Mutations in a nanobody directed at a Sutterellaceae NTP-binding protein

Target, an NTP-binding protein from Sutterellaceae (possibly a single domain of it): MKIDQETVTFEDIGHWEELAKRALGQSDAVFDCSGVRNADSALLALILKWLQQAQQQKLQAKIVNLPEGMWSLAKLYGVRELIRPYCEKTSTAQI

Starting nanobody, numbered sequentially along the chain rather than by an antibody scheme: QVQLQESGGGLVQAGGSLRLSCAASGNISSIYVMGWYRQAPGKEREFVAAIFKDGFALYADSVKGRFTISRDNAKNTVYLQMNSLKPEDTAVYYCASNFGDYWGQGTQVTVSS

Folding the sequences together gives this model.
């Protein structure tokens, strides 16, 4: 599934949840944030919910192209370690 | 805007139980997830638990099996049931919406041996 919107909001998060459900139903367990420009709590909530659904379907979840600042925001919110195993190694922590 | 009010903190002996409450008011429709964080003296704030609107719950490893988060949608309130409390659970517990868009003032939990 690819997010093609610059900012995810809590008002539109239901749209993305529905798209994620359809993609997982087709065994597509890649969450692609390449269209997102703004790291926020709504994107984080969507990712965590998507991960739960992917795990319930026993799919190998992968998160790619996290927007700049999302890694720091996930640390600030205390949930970075919940998403870290599924992220590509493109964070500044690898440099 | 969202207002969060915690209650239920206090002093309890190790092995005891305590139930925290967080009542939300204001723009309730904007709240997708509610949760709990805690901060002990001299330590960084850490994630404890969160619950989504549909009842999906997340827990930090340190509290899994001992703490249970629940939600009463009719009262716009989340609860943290804390069982088998340990001295290391001593902290100020903060309610948060949407991972930290809004915060309560915190409630002290003290676990004595």
């Amino acid at each position: 599934m690819k997010i093609d919107q610059e900012t995810v909001t809590f008002e539109d998060i239901g749209h993305w949840e529905e798209l994620a459900k359809r993609a997982l139903g087709q065994s597509d367990a890649v969450f692609d944030c390449s269209g997102v420009r703004n790291a926020d709590s709504a994107l984080l909530a969507l990712i965590l919910k998507w991960l739960q659904q992917a795990q319930q379907q026993k799919l190998q979840a992968k998160i790619v192209n996290l927007p700049e600042g999302m890694w720091s925001l996930a640390k600030l919110y205390g949930v970075r370690e919940l998403i870290r195993p599924y992220c590509e190694k493109t964070s500044t922590a690898q440099i | 805007q969202v207002q969060l009010q915690e209650s239920g903190g206090g002093l309890v002996q190790a092995g005891g139980s305590l139930r925290l409450s967080c009542a939300a008011s204001g723009n309730i429709s904007s709240i997708y997830v509610m949760g709990w964080y805690r901060q002990a003296p001299g330590k960084e704030r850490e994630f404890v638990a969160a619950i989504f609107k549909d009842g999906f719950a997340l827990y930090a490893d340190s509290v899994k099996g001992r703490f249970t988060i629940s939600r009463d949608n009719a009262k716009n309130t989340v609860y943290l049931q804390m069982n088998s409390l340990k001295p290391e659970d001593t902290a100020v517990y903060y309610c948060a919406s949407n991972f930290g868009d809004y915060w309560g003032q915190g409630t002290q939990v003290t676990v004595s041996s």

The structures and binding effects described here may be plausible, but all are computed and none is measured.

Trial 1. The double mutation p.Asp54Lys/p.Asn98Gln is predicted to be harmful. In CDR2, Asp54 forms a salt bridge with target Lys49, whereas Lys54 hardly reaches that residue and carries the same charge. In CDR3, Gln98 rests on target Phe10 just as Asn98 does. The lost charge pair is the likelier cause, although the two mutations are not separated. The starting design remains the parent sequence.

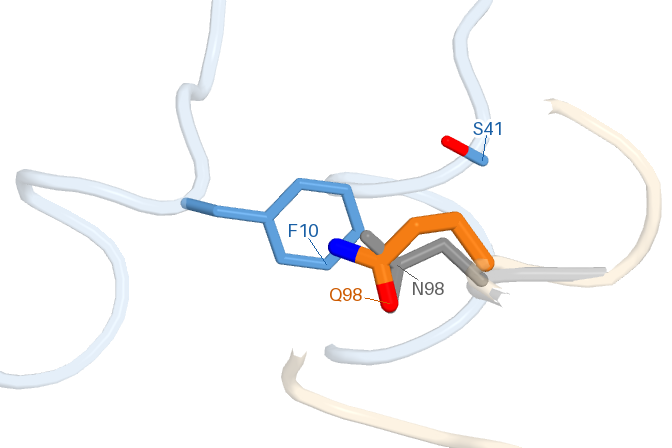
The p.Asn98Gln site beside target Phe10 and Ser41, with the old side chain gray, the new one orange and target residues blue. The close-ups each come from a single predicted structure, whose polar contacts are dashed; the discussion ignores those that don't recur across predictions.

Trial 2. With p.Phe99Lys, the complex is predicted to be greatly destabilized. Phe99 of CDR3 lies against a largely hydrophobic patch formed by target Leu44, Ala45, Leu48, Tyr77 and Val79. The lysine variant has no reliable binding pose, plausibly because a charged group is costly to bury there.

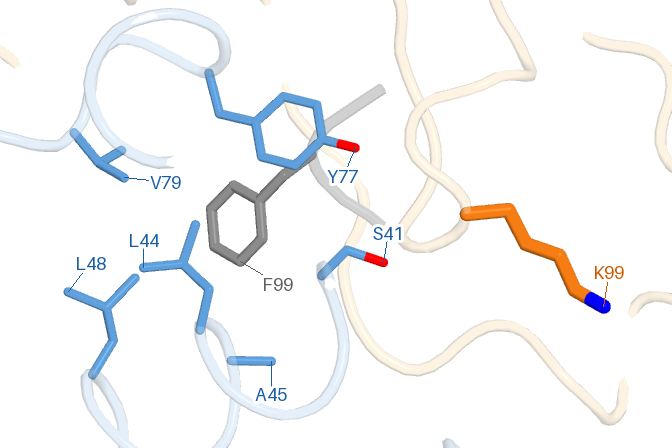
The p.Phe99Lys variant laid onto the earlier pose, near target Leu44, Ala45, Leu48, Tyr77 and Val79.

Trial 3. The p.Phe56Tyr/p.Phe99Val variant is superior by the score. In CDR2, Phe56 packs against target Lys49 and Gln52; Tyr56 instead lies on Gln52 and Gln53 and hydrogen-bonds to their backbone. The smaller Val99 keeps target Leu44, Ala45 and Tyr77 but gives up Leu48 and Val79. The framework also resettles: binder Glu44 gains a salt bridge to target Lys75, and binder Phe47 trades packing on target Gly78 for a backbone hydrogen bond, while binder Tyr37 loses its bond to target Tyr77. Neither mutation can be credited alone, and both enter the parent sequence.

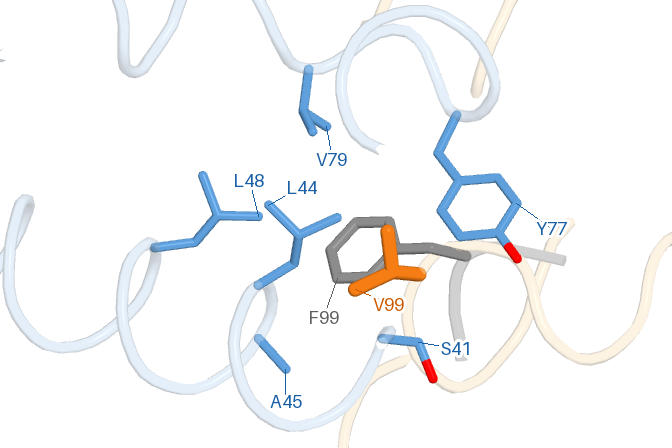
The p.Phe99Val site with target Ser41, Leu44, Ala45, Leu48, Tyr77 and Val79.

Trial 4. In CDR1, p.Tyr32Gln is predicted to be very harmful. Tyr32 spans target Phe10, Ile13, Glu17 and Ala45 and hydrogen-bonds to Glu17. Glutamine retains only Phe10, and the backbone bond between binder Phe47 and target Gly78 also disappears. A flexible amide seems a poor substitute for a broad ring with a polar tip.

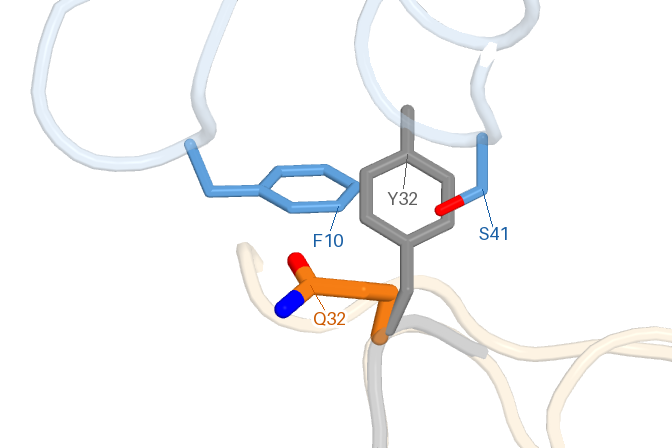
The p.Tyr32Gln site near target Phe10 and Ser41, with the old binder laid onto the new pose.

Trial 5. Introducing p.Asn98Tyr/p.Val99Ile gives a variant far inferior by the score. The two neighbors effectively exchange partners: Tyr98 leaves target Phe10 for Tyr77 and makes backbone hydrogen bonds with Ser41 and Tyr77, while Ile99 abandons target Leu44, Ala45 and Tyr77 for Phe10. Binder Asp101 loses its bond to target Ser41, and the framework salt bridge to target Lys75 breaks. The added bulk may push CDR3 out of register.

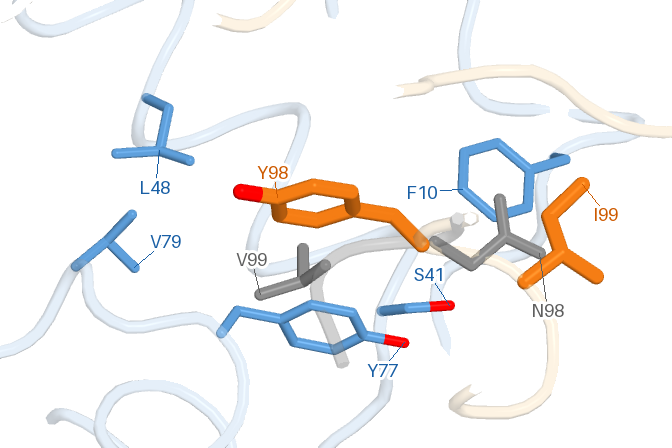
The p.Asn98Tyr/p.Val99Ile sites near target Phe10, Ser41, Leu48, Tyr77 and Val79, with the old binder laid onto the new pose.

Trial 6. Together, p.Tyr32Phe/p.Asn98Gln are predicted to destabilize the complex markedly. Phe32 keeps target Phe10 and Ile13 and reaches Lys49, but loses Ala45 and, lacking a hydroxyl, the bond to Glu17. Gln98 stays on target Phe10 and adds a backbone bond to Ser41. New hydrogen bonds form to target Tyr77, while the framework links to target Lys75 and Gly78 vanish. The missing hydroxyl is a reasonable suspect, though Gln98 may share the blame.

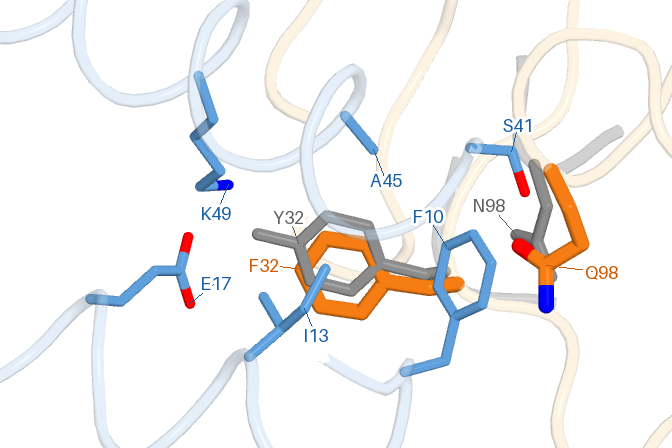
The p.Tyr32Phe/p.Asn98Gln sites among target Phe10, Ile13, Glu17, Ser41, Ala45 and Lys49.

Trial 7. The mutation p.Val99Thr is predicted to do substantial harm. Threonine has nearly the shape of valine, with a hydroxyl replacing one methyl group. It hydrogen-bonds to the backbone of target Ser41 and keeps Ala45, but no longer packs against Leu44 or Tyr77. One polar bond apparently cannot repay the lost nonpolar contact.

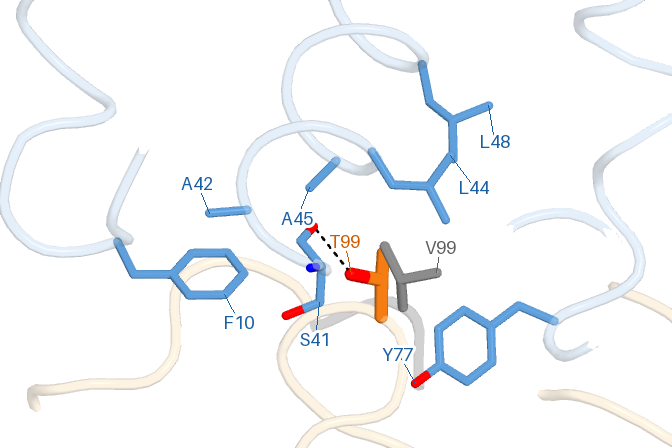
The p.Val99Thr site with target Phe10, Ser41, Leu44, Ala45, Leu48 and Tyr77.

Trial 8. A large destabilization is predicted for p.Val99Glu. Valine's packing on target Leu44, Ala45 and Tyr77 gives way to a model with no dependable pose. Taken with the lysine result, this suggests that the patch rejects charge of either sign.

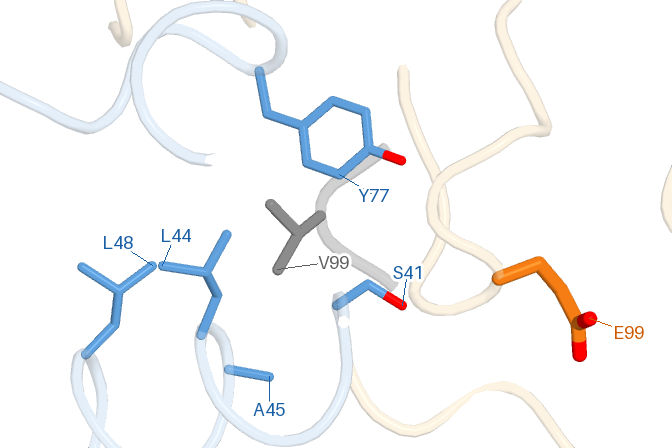
The p.Val99Glu variant laid onto the earlier pose, near target Ser41, Leu44, Ala45, Leu48 and Tyr77.

Trial 9. By the score, p.Phe52Met/p.Tyr56Phe is much inferior. In the parent sequence, Phe52 of CDR2 rests on target Leu48 and Lys49, and Tyr56 bonds to the backbone of target Gln52 and Gln53. The variant loses a rigid ring at one site and a hydroxyl at the other, and cannot be placed with confidence. Since the starting design accommodates Phe56, suspicion leans toward the methionine.

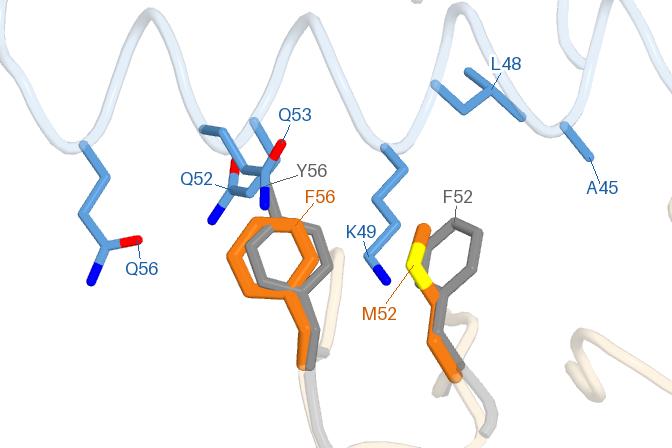
The p.Phe52Met/p.Tyr56Phe variant laid onto the earlier pose, near target Leu48, Lys49, Gln52 and Gln53.

Trial 10. The pair p.Asp54Trp/p.Asn98Tyr is predicted to be severely harmful. Large aromatic groups replace both the salt-bridge partner of target Lys49 and the small amide on target Phe10. No trustworthy pose emerges, so lost charge pairing and crowding cannot be told apart.

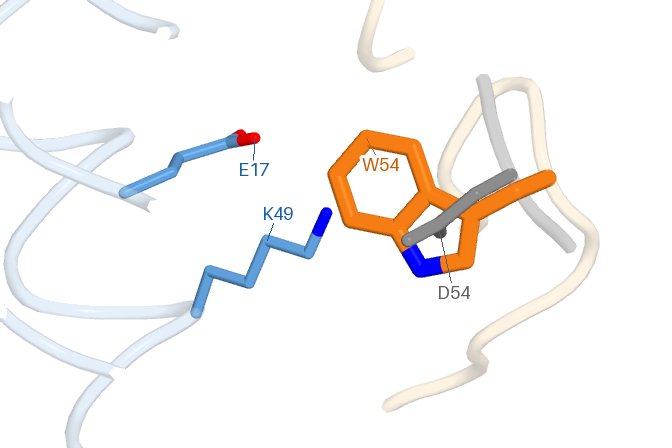
The p.Asp54Trp site near target Glu17 and Lys49, with the variant laid onto the earlier pose.

Trial 11. In CDR3, p.Asp101Ala is predicted to destabilize the complex strongly. Asp101 hydrogen-bonds to target Ser41, which alanine only grazes. Binder Asn98 picks up a backbone bond to the same serine, apparently without compensating. The carboxylate may help hold the loop in place beside the hydrophobic patch.

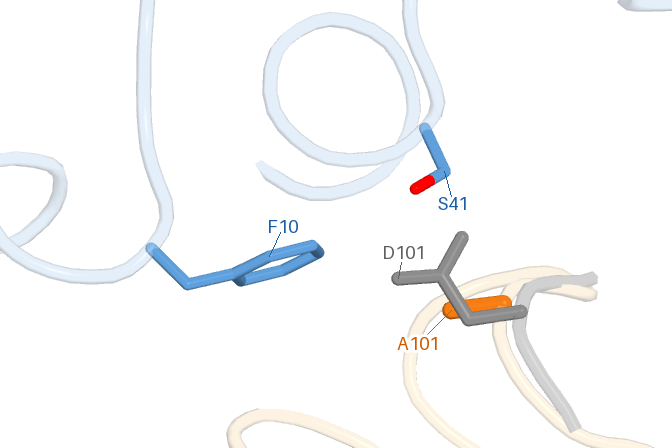
The p.Asp101Ala site with target Phe10 and Ser41.

Trial 12. The p.Asp54Trp/p.Tyr56Gln variant proves far inferior by the score. It removes the charge that pairs with target Lys49 and the ring that lies on target Gln52 and Gln53, and its pose is unresolved. Both variants containing Trp54 fare badly, but each carries a second mutation.

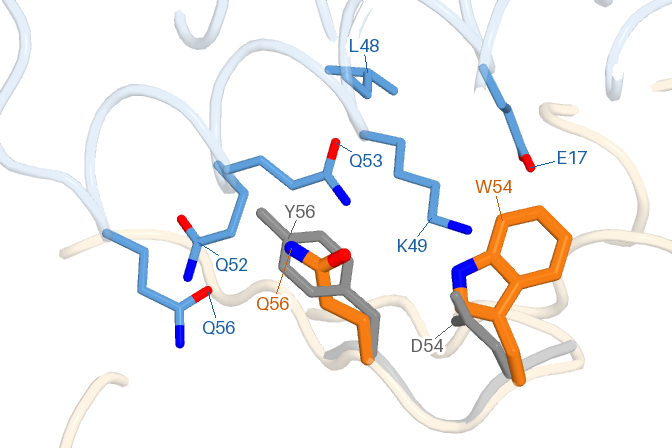
The p.Asp54Trp/p.Tyr56Gln variant laid onto the earlier pose, near target Glu17, Lys49, Gln52 and Gln53.

Trial 13. Considerable harm is predicted from p.Tyr32Asn/p.Asp101Leu. Asn32 retains only target Phe10 of the tyrosine's four partners, and Leu101 has no polar group to offer target Ser41. Backbone bonds appear from binder Ala57 to target Gln52 and from binder Asn98 to target Ser41, while the salt bridge to target Lys75 is lost. Both sites are sensitive when mutated singly, so both may contribute.

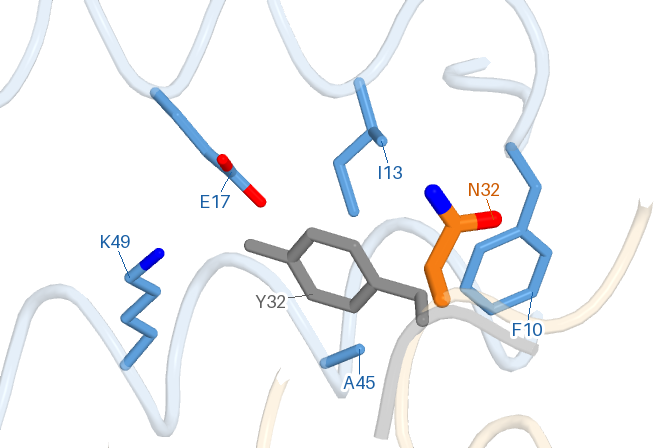
The p.Tyr32Asn site with target Phe10, Ile13, Glu17, Ala45 and Lys49.

Trial 14. The combination p.Tyr56Phe/p.Ala57Gln is predicted to be helpful. Phe56 gives up the hydrogen bonds to the target backbone but still packs against Gln52 and Gln53, and adds Lys49. Its CDR2 neighbor Ala57 only brushes target Gln52, and Gln57 has no persistent partner. The contacts do not clearly explain the gain, but the Tyr56 hydroxyl appears dispensable. Both mutations pass into the parent sequence, alongside Val99.

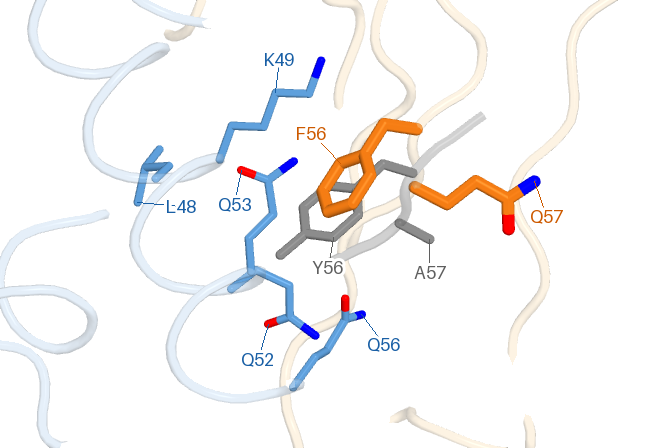
The p.Tyr56Phe/p.Ala57Gln sites with target Leu48, Lys49, Gln52, Gln53 and Gln56.

Trial 15. With p.Phe52Met/p.Gly100Pro, the score marks the variant as greatly inferior. Phe52 packs on target Lys49 in the parent sequence, while Gly100 of CDR3 makes only glancing contact with target Tyr77. No convincing pose is found for the variant. Losing the ring, stiffening the loop or both could be responsible.

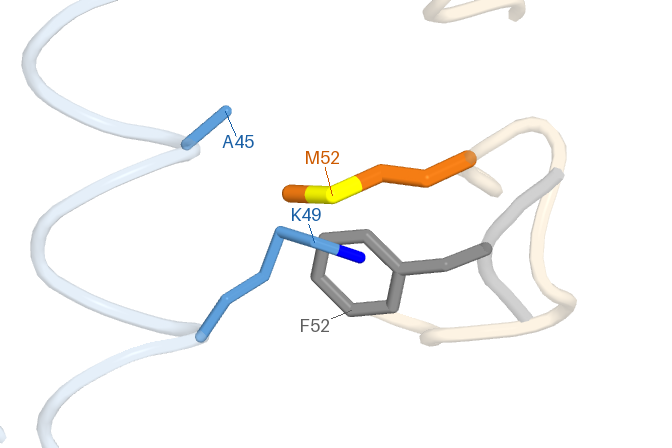
The p.Phe52Met site with target Ala45 and Lys49.

Trial 16. On its own, p.Gly100Pro is predicted to destabilize the complex sharply. Proline loses glycine's marginal contact with target Tyr77. Farther away, binder Glu44 loses a salt bridge with target Arg80 and binder Phe47 its backbone bond to target Gly78, although binder Gln57 gains a backbone bond to target Gln52. Glycine probably permits a CDR3 shape that proline cannot adopt. This mutation alone could account for much of the previous result.

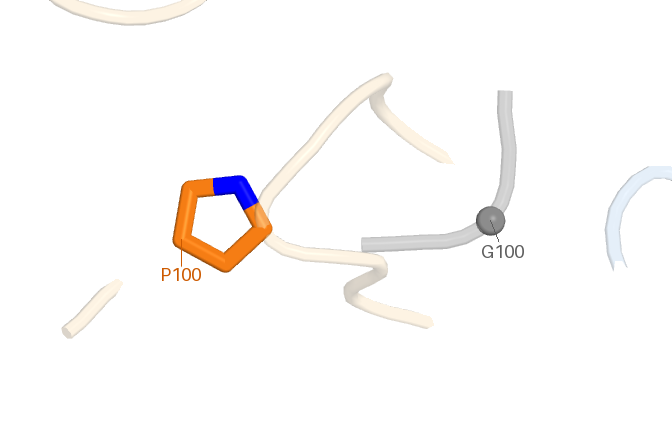
The p.Gly100Pro site, with the old binder laid onto the new pose and no target residue close enough to be drawn.

Trial 17. The mutation p.Asn98Ser is predicted to be highly harmful. Both side chains lie against target Phe10, so the contacts leave the result unexplained. An effect on the shape of CDR3 is one possibility.

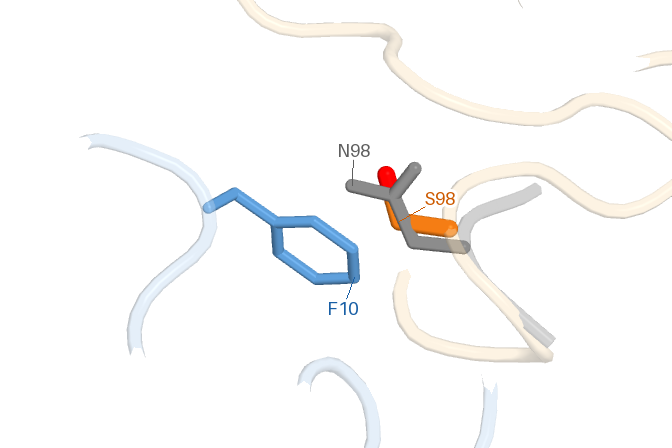
The p.Asn98Ser site beside target Phe10.

Trial 18. The exchange p.Phe56Asn is predicted to stabilize the complex. Phe56 covers target Lys49, Gln52 and Gln53, whereas Asn56 touches only Gln52. Other binder residues gain packing: Tyr32 on target Lys49, Tyr37 on target Gly78 and Phe52 on target Leu48. A small amide may suit this polar stretch of helix and let the rest of the nanobody settle closer. Asn56 joins the parent sequence.

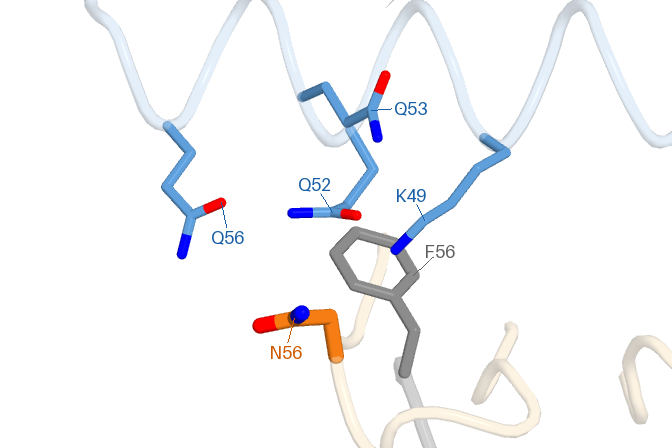
The p.Phe56Asn site with target Lys49, Gln52, Gln53 and Gln56.

Trial 19. The variant p.Asp54Gly/p.Val99Phe is far inferior by the score. Gly54 relieves an unfavorable approach to the like-charged target Glu17 but forfeits the salt bridge with Lys49. Phe99 regains target Leu48 and Val79 while losing Leu44. Binder Tyr37 shifts from target Gly78 to Tyr77, and binder Tyr32 leaves target Lys49. The starting design accommodates Phe99, so the missing salt bridge is a plausible cause, though not an isolated one.

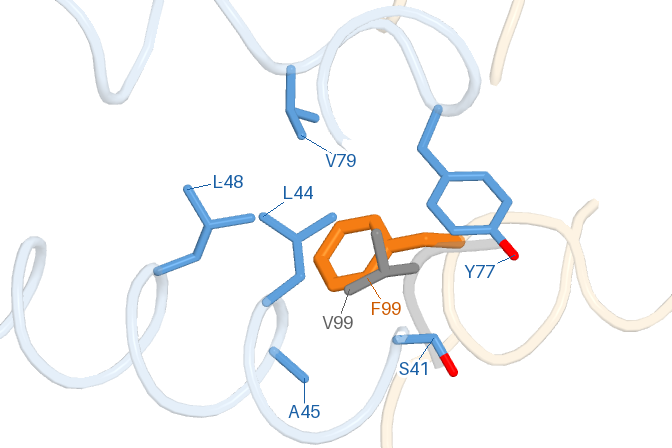
The p.Val99Phe site with target Ser41, Leu44, Ala45, Leu48, Tyr77 and Val79.

The best design overall comes from trial 18 and differs from the start by p.Phe56Asn/p.Ala57Gln/p.Phe99Val. It is far superior to the starting design by the score, and its interface is predicted with confidence.

Final nanobody: QVQLQESGGGLVQAGGSLRLSCAASGNISSIYVMGWYRQAPGKEREFVAAIFKDGNQLYADSVKGRFTISRDNAKNTVYLQMNSLKPEDTAVYYCASNVGDYWGQGTQVTVSS

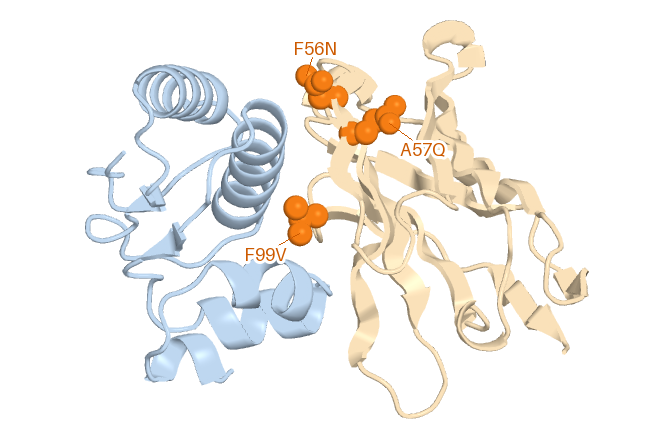
The final complex, with the target pale blue, the binder pale orange and the side chains that differ from the start as orange spheres.

The predictions favor a nonpolar side chain at binder position 99, facing target Leu44, Ala45 and Tyr77. Valine serves in the best design, whereas threonine, lysine and glutamate are heavily penalized. The surrounding CDR3 is best left with Asn98 on target Phe10, a flexible Gly100 and Asp101 bonded to target Ser41. In CDR1, the models favor Tyr32, whose ring spans target Phe10, Ile13 and Ala45 and whose hydroxyl can reach Glu17.

In CDR2, they favor Phe52 against target Leu48 and Lys49, and Asp54 paired with Lys49, though both are tested only in double mutants. Position 56, beside target Gln52, is more tolerant, with asparagine preferred to phenylalanine. The framework completes the modelled interface: binder Tyr37, Arg45 and Phe47 meet target Gly78, binder Glu44 pairs with target Arg80, and binder Trp103 rests on target Tyr77. The changes to avoid, by these predictions, are polarity at the hydrophobic patch, proline at position 100, and loss of the polar links to target Glu17, Ser41 and Lys49.